Swaps in an antibody Fv against lipoate-protein ligase

The target was a bacterial lipoate-protein ligase, or possibly one domain of it: MHGEYKVPGGKLVVVDLEVKDGLLADVRLSGDFFLEPPEALDDINASLCGLPAESDETSIAAAVARALPSGAELFGFSPEAVAVTVRRALA

The starting Fv, numbered sequentially along each chain: VH: EVQLQQSGPELVKPGASVKMSCKASGYTFTSFRMHWVKQKPGQGLEWIGYIHPRYDYTKYNEKFKGKATLTSDKSSSTAYMELSSLTSEDSAVYYCARILPEDYWGQGTLVTVSA VL: DIVMTQSPATLSVTPGDRVSLSCRASQSVLNFLHWYRQKSHESPRLLIKYAKYLESGIPSRFSGSGSGSDFTLSINSVEPEDVGVYYCQNLVTSTITFGSGTKLEIK

Here is the predicted structure of the unmutated complex.
Amino acid sequence: MHGEYKVPGGKLVVVDLEVKDGLLADVRLSGDFFLEPPEALDDINASLCGLPAESDETSIAAAVARALPSGAELFGFSPEAVAVTVRRALA
Amino acid sequence: EVQLQQSGPELVKPGASVKMSCKASGYTFTSFRMHWVKQKPGQGLEWIGYIHPRYDYTKYNEKFKGKATLTSDKSSSTAYMELSSLTSEDSAVYYCARILPEDYWGQGTLVTVSA
Amino acid sequence: DIVMTQSPATLSVTPGDRVSLSCRASQSVLNFLHWYRQKSHESPRLLIKYAKYLESGIPSRFSGSGSGSDFTLSINSVEPEDVGVYYCQNLVTSTITFGSGTKLEIK
């Protein structure tokens, strides 16, 4: 499953994922955004795996925000932007 | 398969320290936080804190600051918890766990503090 | 800090009864509420995740409901093997809080 969201004034966010037993699986976030430290992308992907596929944007954004290491910097996107992108992949 | 193998039981004297281990296998150790949980005999579960092995970043329940110290060794995929200045209140089973978004628990390490 | 309040503290039932265990959070945890059962001398075992999603290998007599701050675990026909202590757990932030537990006993 595939979703894309061009953040207004920001960058392209792309997600590829599957749904297994009603839960998100095999989540891979990508795009032309920047993330410091870059390893925090793995934290975001891990936080999205196992979430209910029917999760609303608020819940998805909260899961992403929770997973980020202290002081992580997101350039061109946000936890909310990830949530929009994930919901688009599931639509 | 994911496994969390904890070190064996400890019998220790008041005022001493103890260090226990949690060896992870079956997943990428650095990708997930390792949580630690205390359970006194016949009592509930109490979260101690976590370590994120990739960053060596720790977060503690305020109650356990100064009591517990969390570390990890990436090369052996092992998380550690050290308890200092032991009292009878520290007698408990201590679990390591990988909680989000999949759930895996170690078998627990029994610590008995006895004069 | 989010306080998780479970009720009742102890529940004594007859096999076949339908039971409901309550968990109330002091502030919203969205759907990041998980239910565990712990049998004597065992590690806690996850039963239900994200308020209502049954963990693999858990019998369908278990179900969960609620969102935000009020959650319920239901067992539609209690079996003797269901004896243990049930904990709710939240992880809406990077910290974890467990409820005080509900002990389920068979009369």
């Amino acid at each position: 499953m595939h979703g894309e969201y061009k953040v207004p004034g920001g960058k392209l966010v792309v997600v590829d994922l599957e749904v297994k037993d009603g839960l998100l699986a095999d989540v891979r976030l990508s795009g032309d955004f920047f993330l410091e430290p870059p390893e925090a992308l793995d934290d975001i992907n891990a936080s999205l795996c196992g979430l209910p596929a029917e999760s609303d944007e608020t819940s998805i954004a909260a899961a992403v925000a929770r997973a980020l290491p202290s002081g992580a910097e997101l350039f061109g996107f946000s936890p909310e932007a990830v949530a929009v992108t994930v919901r688009r992949a599931l639509a | 398969e994911v496994q969390l193998q904890q070190s064996g039981p400890e019998l220790v004297k008041p005022g001493a320290s103890v260090k226990m281990s949690c060896k992870a296998s079956g997943y990428t150790f650095t990708s997930f936080r390792m949580h630690w949980v205390k359970q006194k005999p016949g009592q509930g579960l109490e979260w101690i804190g976590y370590i994120h092995p990739r960053y060596d970043y720790t977060k503690y329940n305020e109650k356990f600051k100064g009591k517990a110290t969390l570390t990890s060794d990436k090369s052996s995929s092992t998380a550690y918890m050290e308890l200092s200045s032991l009292t009878s209140e520290d007698s408990a089973v201590y679990y390591c766990a990988r909680i989000l978004p999949e759930d895996y628990w170690g078998q627990g390490t029994l610590v008995t503090v006895s004069a | 800090d989010i306080v998780m309040t479970q009720s009742p503290a102890t529940l004594s039932v007859t096999p076949g009864d339908r039971v409901s265990l309550s968990c109330r959070a002091s502030q919203s945890v969205l759907n990041f509420l998980h239910w565990y059962r712990q049998k004597s001398h065992e590690s806690p075992r996850l039963l239900i995740k994200y308020a209502k999603y049954l963990e693999s290998g858990i019998p369908s007599r278990f179900s969960g409901s609620g969102s935000g701050s009020d959650f319920t675990l239901s067992i539609n026909s209690v079996e003797p093997e269901d004896v243990g202590v049930y904990y709710c757990q939240n992880l809406v932030t990077s910290t974890i809080t467990f409820g005080s537990g509900t002990k389920l006993e068979i009369k």

Every structure and binding effect described here was computed, and none was measured.

Variant 1. Tyrosine went in place of heavy Ser31, leucine in place of heavy Tyr55, and aspartate in place of light Thr93. Tyr55 had hydrogen-bonded to target Asp43 and lain against it and Pro69; the other two only grazed the target. With these swaps, the predicted hold loosened drastically. No reliable pose emerged. Leucine cannot supply that hydrogen bond, but any of the three could have been responsible.

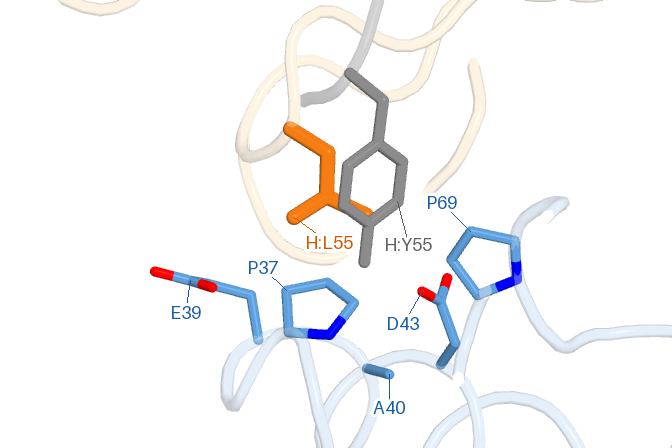
Leucine (orange) in place of heavy Tyr55 (gray), with target residues including Asp43 and Pro69 in blue. The close-ups each come from a single predicted structure, whose polar contacts are dashed; the description keeps to bonds found in a majority of the models.

Variant 2. Arginine went in place of light Tyr53, which had rested on target Leu23 and Pro52 and hydrogen-bonded to Glu54. In predicted binding, this variant was severely impaired. Its placement was uncertain. Arginine might have paired with the glutamate, but probably could not replace a flat ring on the nonpolar patch.

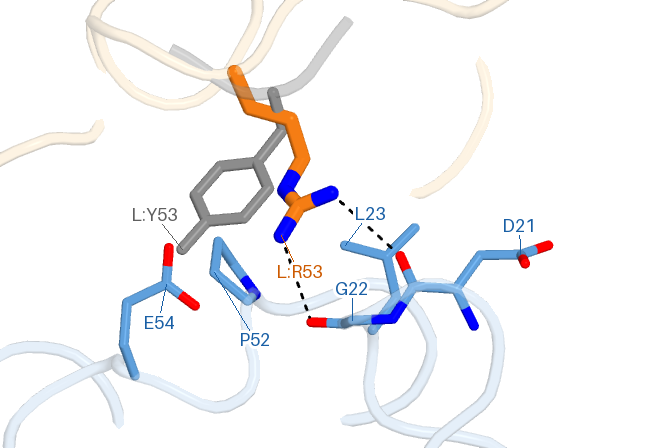
Arginine in place of light Tyr53, beside target Leu23, Pro52 and Glu54.

Variant 3. Leucine went in place of heavy Pro101, a CDR-H3 residue that brushed target Ala46, Cys49 and Gly50. The computed outcome, relative to the incumbent, was a large loss. There was no dependable pose, and such slight contacts did not explain why.

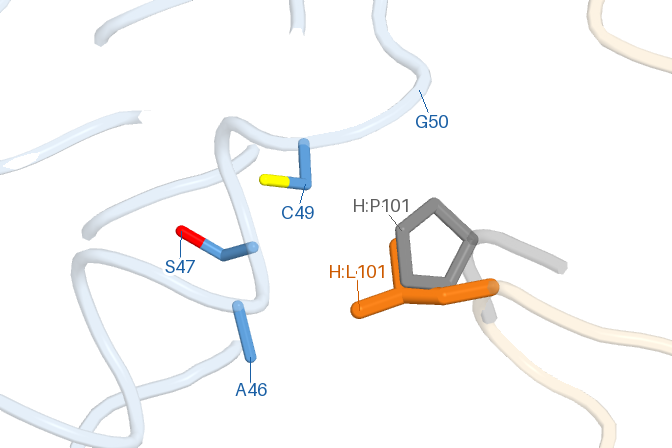
Leucine in place of heavy Pro101, near target Ala46, Cys49 and Gly50.

Variant 4. This put leucine in place of heavy Tyr57, alanine in place of heavy Leu100, and tyrosine in place of light Thr93. Tyr57 had leaned on target Ser70, Leu100 had no lasting contact, and Thr93 grazed target Arg66. The model marked it as probably a worse binder. Leu57 settled on target Pro69 instead, the other two gained nothing, and light Tyr50 lost target Gly50. The cost could not be assigned to one swap.

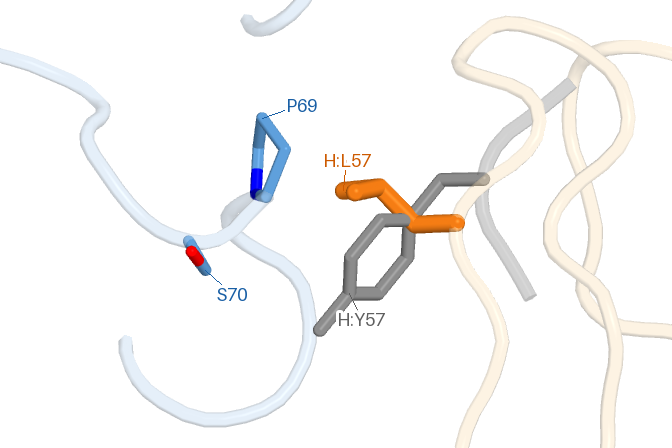
Leucine in place of heavy Tyr57, with target Pro69 and Ser70.

Variant 5. Tryptophan went in place of heavy Ser31, and methionine in place of both light Leu30 and light Tyr50. On the target, Ser31 had skimmed Asp43, Leu30 had touched Thr58, and Tyr50 had covered Gly50, Leu51 and Pro52. Carrying these swaps, the modelled complex appeared far less stable than the incumbent. It had no convincing pose. Trading the broad Tyr50 ring for a flexible chain was one plausible cause.

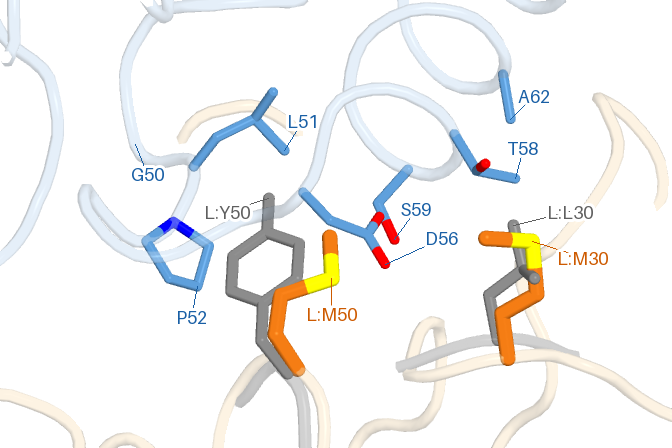
Methionines in place of light Leu30 and Tyr50, overlaid on the earlier pose near target Gly50, Pro52 and Thr58.

Variant 6. Aspartate went in place of heavy Ser31, isoleucine in place of light Leu30, and arginine in place of light Ser94. Leu30 had sat on target Thr58, while the serines skimmed target Asp43 and Arg66, respectively. With all three present, the expected grip weakened sharply. No pose could be trusted. Both new charges would have faced like charges, so repulsion was a reasonable, unproven explanation.

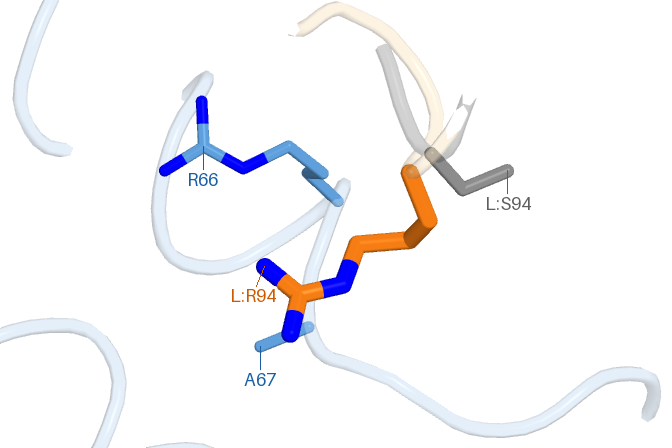
Arginine in place of light Ser94, overlaid on the earlier pose beside target Arg66 and Ala67.

Variant 7. Tyrosine went in place of heavy Arg33, in CDR-H1, which had hydrogen-bonded to the backbone of target Arg66. As far as predicted binding went, the variant was badly impaired. The Fv found no settled position. A stiff, bulky ring may have fitted poorly where a flexible side chain had reached the backbone.

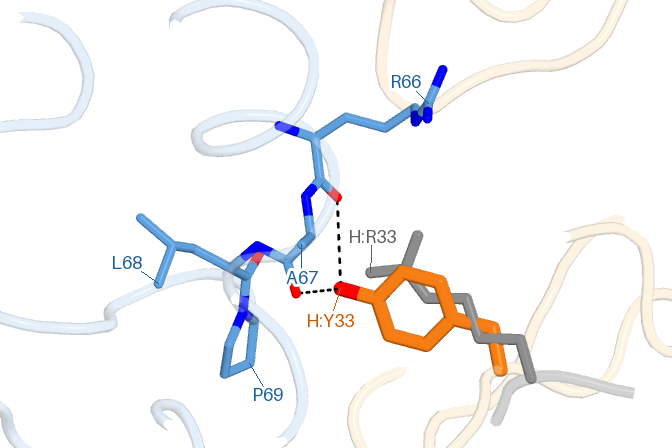
Tyrosine in place of heavy Arg33, by target Arg66 and Ala67.

Variant 8. Phenylalanine went in place of light Leu91, in CDR-L3, which had packed against target Arg66 and hydrogen-bonded to it through its own backbone. Against the incumbent, the predicted result was a gain, and Phe91 was carried forward. The hydrogen bond survived, but the packing went, as did the contact of light Leu30 with target Thr58. The contacts therefore did not account for the improvement.

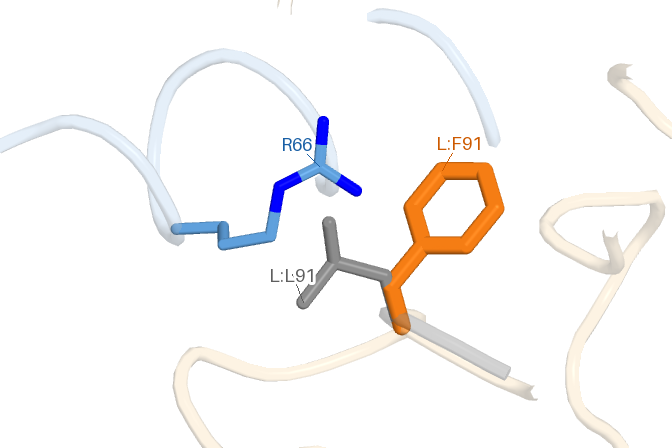
Phenylalanine in place of light Leu91, next to target Arg66.

Variant 9. Glycine went in place of light Tyr50, the CDR-L2 ring over target Gly50, Leu51 and Pro52. The computed verdict was a much worse binder. No credible pose remained. Removing the side chain presumably left that nonpolar loop uncovered and may have slackened CDR-L2, consistent with the earlier variant bearing methionine here.

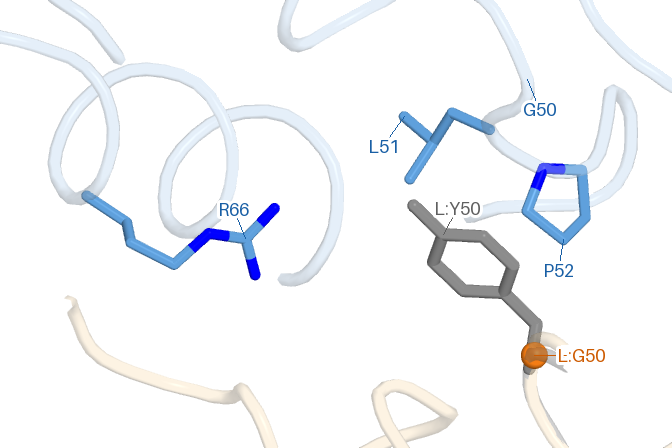
Glycine in place of light Tyr50, overlaid on the earlier pose with target Gly50, Leu51 and Pro52.

Variant 10. On the heavy chain, alanine went in place of Arg33, asparagine in place of Tyr55, and arginine in place of Leu100. Arg33 had bonded to the backbone of target Arg66, which Leu100 grazed, and Tyr55 had engaged target Asp43 and Pro69. The resulting complex looked much less stable in prediction. Its geometry was unresolved. Two contacting side chains had been shortened and a positive charge added near Arg66, any of which might have hurt.

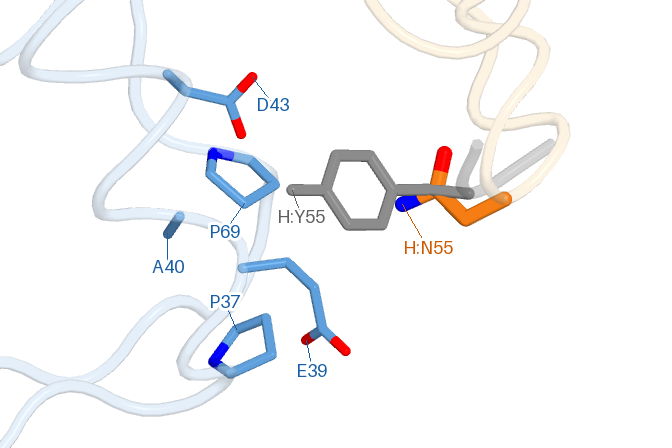
Asparagine in place of heavy Tyr55, overlaid on the earlier pose near target Asp43 and Pro69.

Variant 11. Arginine went in place of heavy His52, lysine in place of heavy Arg54, and isoleucine in place of light Asn31. On the target, His52 had by now only grazed Asp43, Arg54 had lain on Glu39 and salt-bridged Asp43, and Asn31 had skimmed Pro52, Ser55 and Ser59. With these in place, the predicted hold tightened, and all three were kept. Arg52 salt-bridged target Asp43 and hydrogen-bonded to the Ala67 backbone. Lys54 preserved the old contacts and added a bond to the target's Glu39 backbone. Ile31 packed against target Pro52 and Ser59, and light Leu30 regained Thr58. Better charge pairing and nonpolar contact may both have helped.

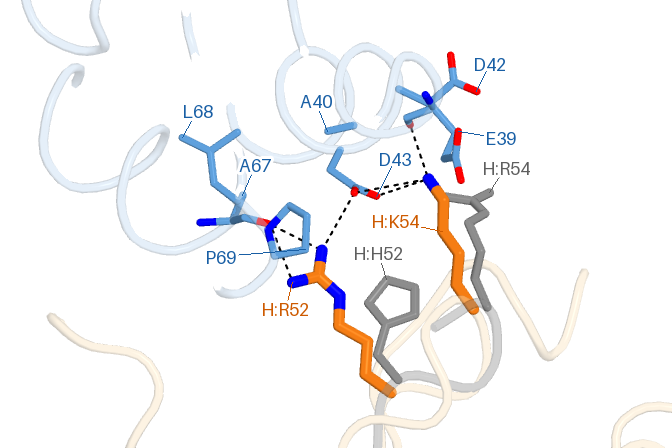
Arginine in place of heavy His52 and lysine in place of heavy Arg54, with target Glu39, Asp43 and Ala67.

Variant 12. Asparagine went in place of heavy Lys54, tyrosine in place of heavy Pro101, and tyrosine in place of light Phe32. On the target, Lys54 had held Glu39 and Asp43, Pro101 had brushed Cys49, and Phe32 had nestled among Leu51, Ser59, Ala62 and Ala63. Predicted binding was essentially unchanged, so the incumbent stayed. Asn54 lost the salt bridge, though heavy Arg33 formed one with target Asp43. Tyr101 reached target Ala46 and Ser47 and hydrogen-bonded to Arg66, so bulk alone was unlikely to explain the Leu101 result. Tyr32 bonded to the target's Ser59 backbone. Gains and losses may have cancelled.

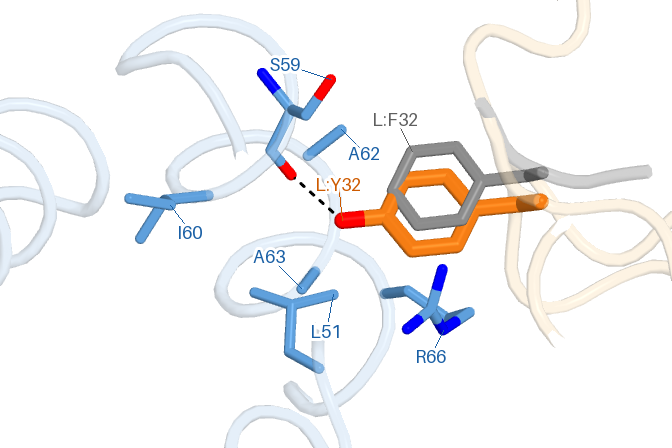
Tyrosine in place of light Phe32, among target Leu51, Ser59, Ala63 and Arg66.

Variant 13. Proline went in place of heavy Arg33, arginine in place of heavy Lys54, and leucine in place of light Phe91. Arg33 had bonded to the backbone of target Arg66 while sitting near its like charge, Lys54 had held target Glu39 and Asp43, and the Phe91 backbone had bonded to Arg66. The computed outcome was a wash, and nothing was kept. Pro33 made no lasting contact, Arg54 added a salt bridge to target Asp42, Leu91 retained its bond, and heavy Arg52 reached the target's Leu68 backbone. The Arg33 bond thus seemed dispensable in this setting, perhaps offset by the new contacts and reduced repulsion.

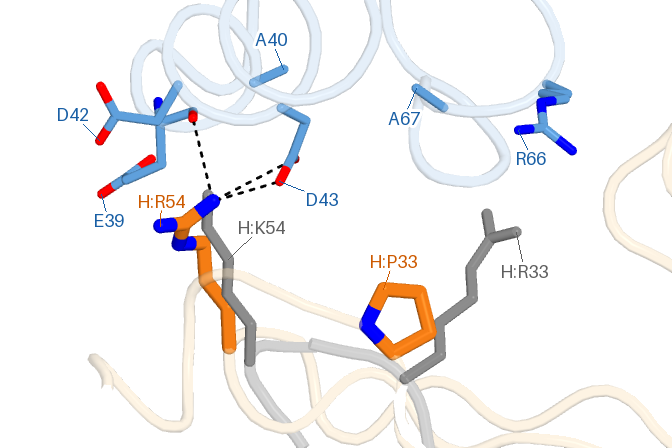
Proline in place of heavy Arg33 and arginine in place of heavy Lys54, with target Asp42, Asp43 and Arg66.

Variant 14. On the light chain, isoleucine went in place of Val29, leucine in place of Phe91, and aspartate in place of Ser94. Val29 had no lasting contact, the Phe91 backbone bonded to target Arg66, and Ser94 grazed that arginine. The model judged this probably a better binder, and it became the incumbent. Ile29 stayed off the target, Leu91 kept the bond, and Asp94 still only brushed Arg66. Light Phe32 gained packing on Arg66, which lost both its like-charge encounter with heavy Arg33 and a bond to the light Thr93 backbone. Nearby negative charge may have suited the arginine, but no swap was isolated.

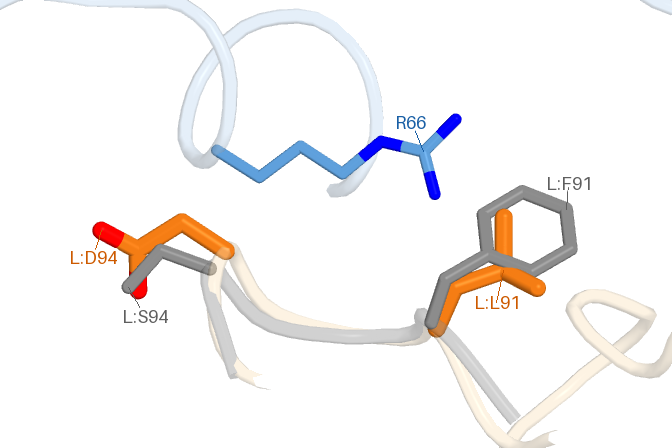
Leucine in place of light Phe91 and aspartate in place of light Ser94, around target Arg66.

Variant 15. Tyrosine went in place of light Phe32, this time alone. The ring had contacted target Leu51, Ser59, Ala62, Ala63 and Arg66. Carrying the extra hydroxyl, the modelled complex appeared less stable than the incumbent. Tyr32 hydrogen-bonded to the target's Ser59 backbone but lost both alanines. The bond apparently did not repay the poorer nonpolar fit, a cost the companion swaps may have masked in variant 12.

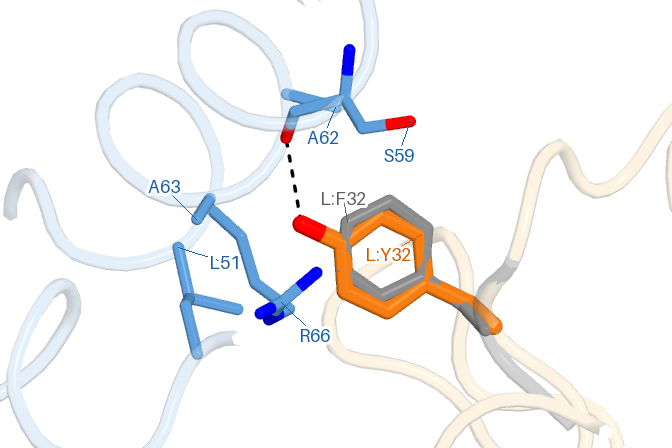
Tyrosine in place of light Phe32, with target Ser59, Ala62 and Ala63.

Variant 16. Leucine went in place of heavy Arg52, arginine in place of heavy Tyr55, and leucine in place of light Ile31. On the target, Arg52 had held Asp43 and the Ala67 backbone, Tyr55 had engaged Glu39, Asp43 and Pro69, and Ile31 had rested on Pro52 and Ser59. Given these swaps, the predicted grip slackened greatly. Leu52 made no stable contact, Leu31 slid from target Pro52 to Ser55, and heavy Lys54 lost target Glu39. Arg55 did salt-bridge target Asp43, which suggested that charge pairing alone could not make up for the lost contacts.

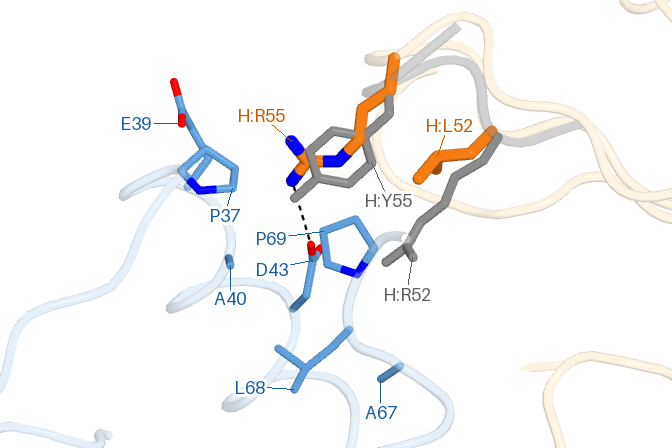
Leucine in place of heavy Arg52 and arginine in place of heavy Tyr55, near target Asp43, Ala67 and Pro69.

Variant 17. Asparagine went in place of light Phe32, which had lain between target Leu51 and the helix bearing Ser59, Ala62, Ala63 and Arg66. In computed binding, the variant was heavily impaired. Asn32 held none of these contacts, light Leu30 lost target Thr58, and heavy Tyr57 lost target Ser70. A small polar group probably could not fill the site, letting the whole Fv shift.

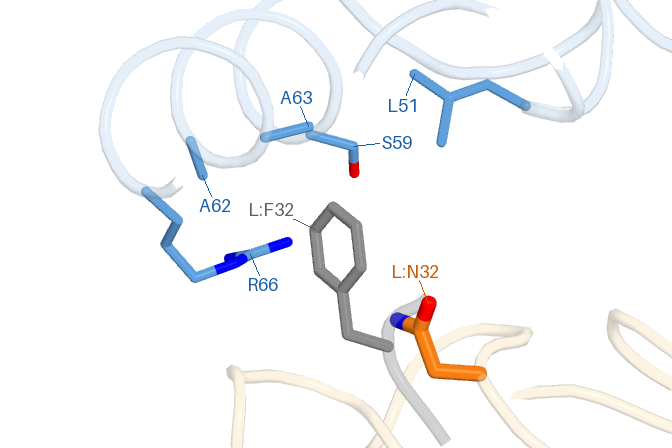
Asparagine in place of light Phe32, with target Leu51, Ala62, Ala63 and Arg66.

Variant 18. Lysine went in place of light Ile31, which had packed against target Pro52 and Ser59. Compared with the incumbent, the predicted outcome was a large loss. Lys31 made no persistent contact. A long, charged side chain presumably preferred solvent to a surface that suited compact isoleucine.

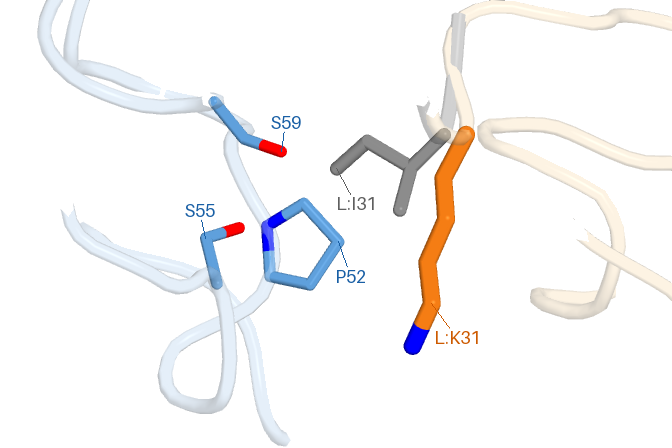
Lysine in place of light Ile31, near target Pro52, Ser55 and Ser59.

The best design overall was variant 14: VH: EVQLQQSGPELVKPGASVKMSCKASGYTFTSFRMHWVKQKPGQGLEWIGYIRPKYDYTKYNEKFKGKATLTSDKSSSTAYMELSSLTSEDSAVYYCARILPEDYWGQGTLVTVSA VL: DIVMTQSPATLSVTPGDRVSLSCRASQSILIFLHWYRQKSHESPRLLIKYAKYLESGIPSRFSGSGSGSDFTLSINSVEPEDVGVYYCQNLVTDTITFGSGTKLEIK

It differed from the start by heavy Arg52 and Lys54 and light Ile29, Ile31 and Asp94, with light 91 back at leucine. It was predicted to bind far better, through a confidently modelled interface.

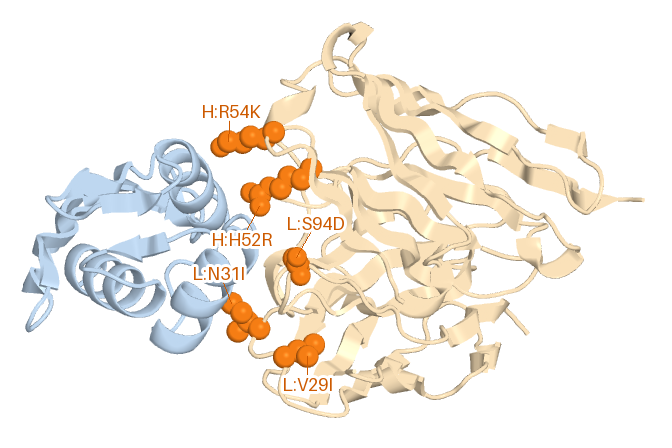
The whole final complex, target pale blue and Fv pale orange, with side chains changed from the start as orange spheres.

The predictions favored positive side chains facing target Glu39 and Asp43: arginine at heavy 52 and lysine or arginine at heavy 54, with tyrosines at heavy 55 and 57 reaching toward target Pro69 and Ser70. That preference came from combined swaps. The firmest evidence, from single swaps, concerned the light chain. It favored tyrosines at 50 and 53 over the target's Leu51 and Pro52 loop, phenylalanine at 32 against the target's helical alanines, and isoleucine over lysine at 31. Light Lys52 paired with target Glu54 throughout the starting and final models but was never varied. Around target Arg66, the preferred design kept the backbone bond from light 91 and had aspartate at light 94. The predictions argued against shrinking the light-chain rings, putting charge at light 31 or 53, adding even a hydroxyl at light 32, and placing tyrosine at heavy 33 or leucine at heavy 101.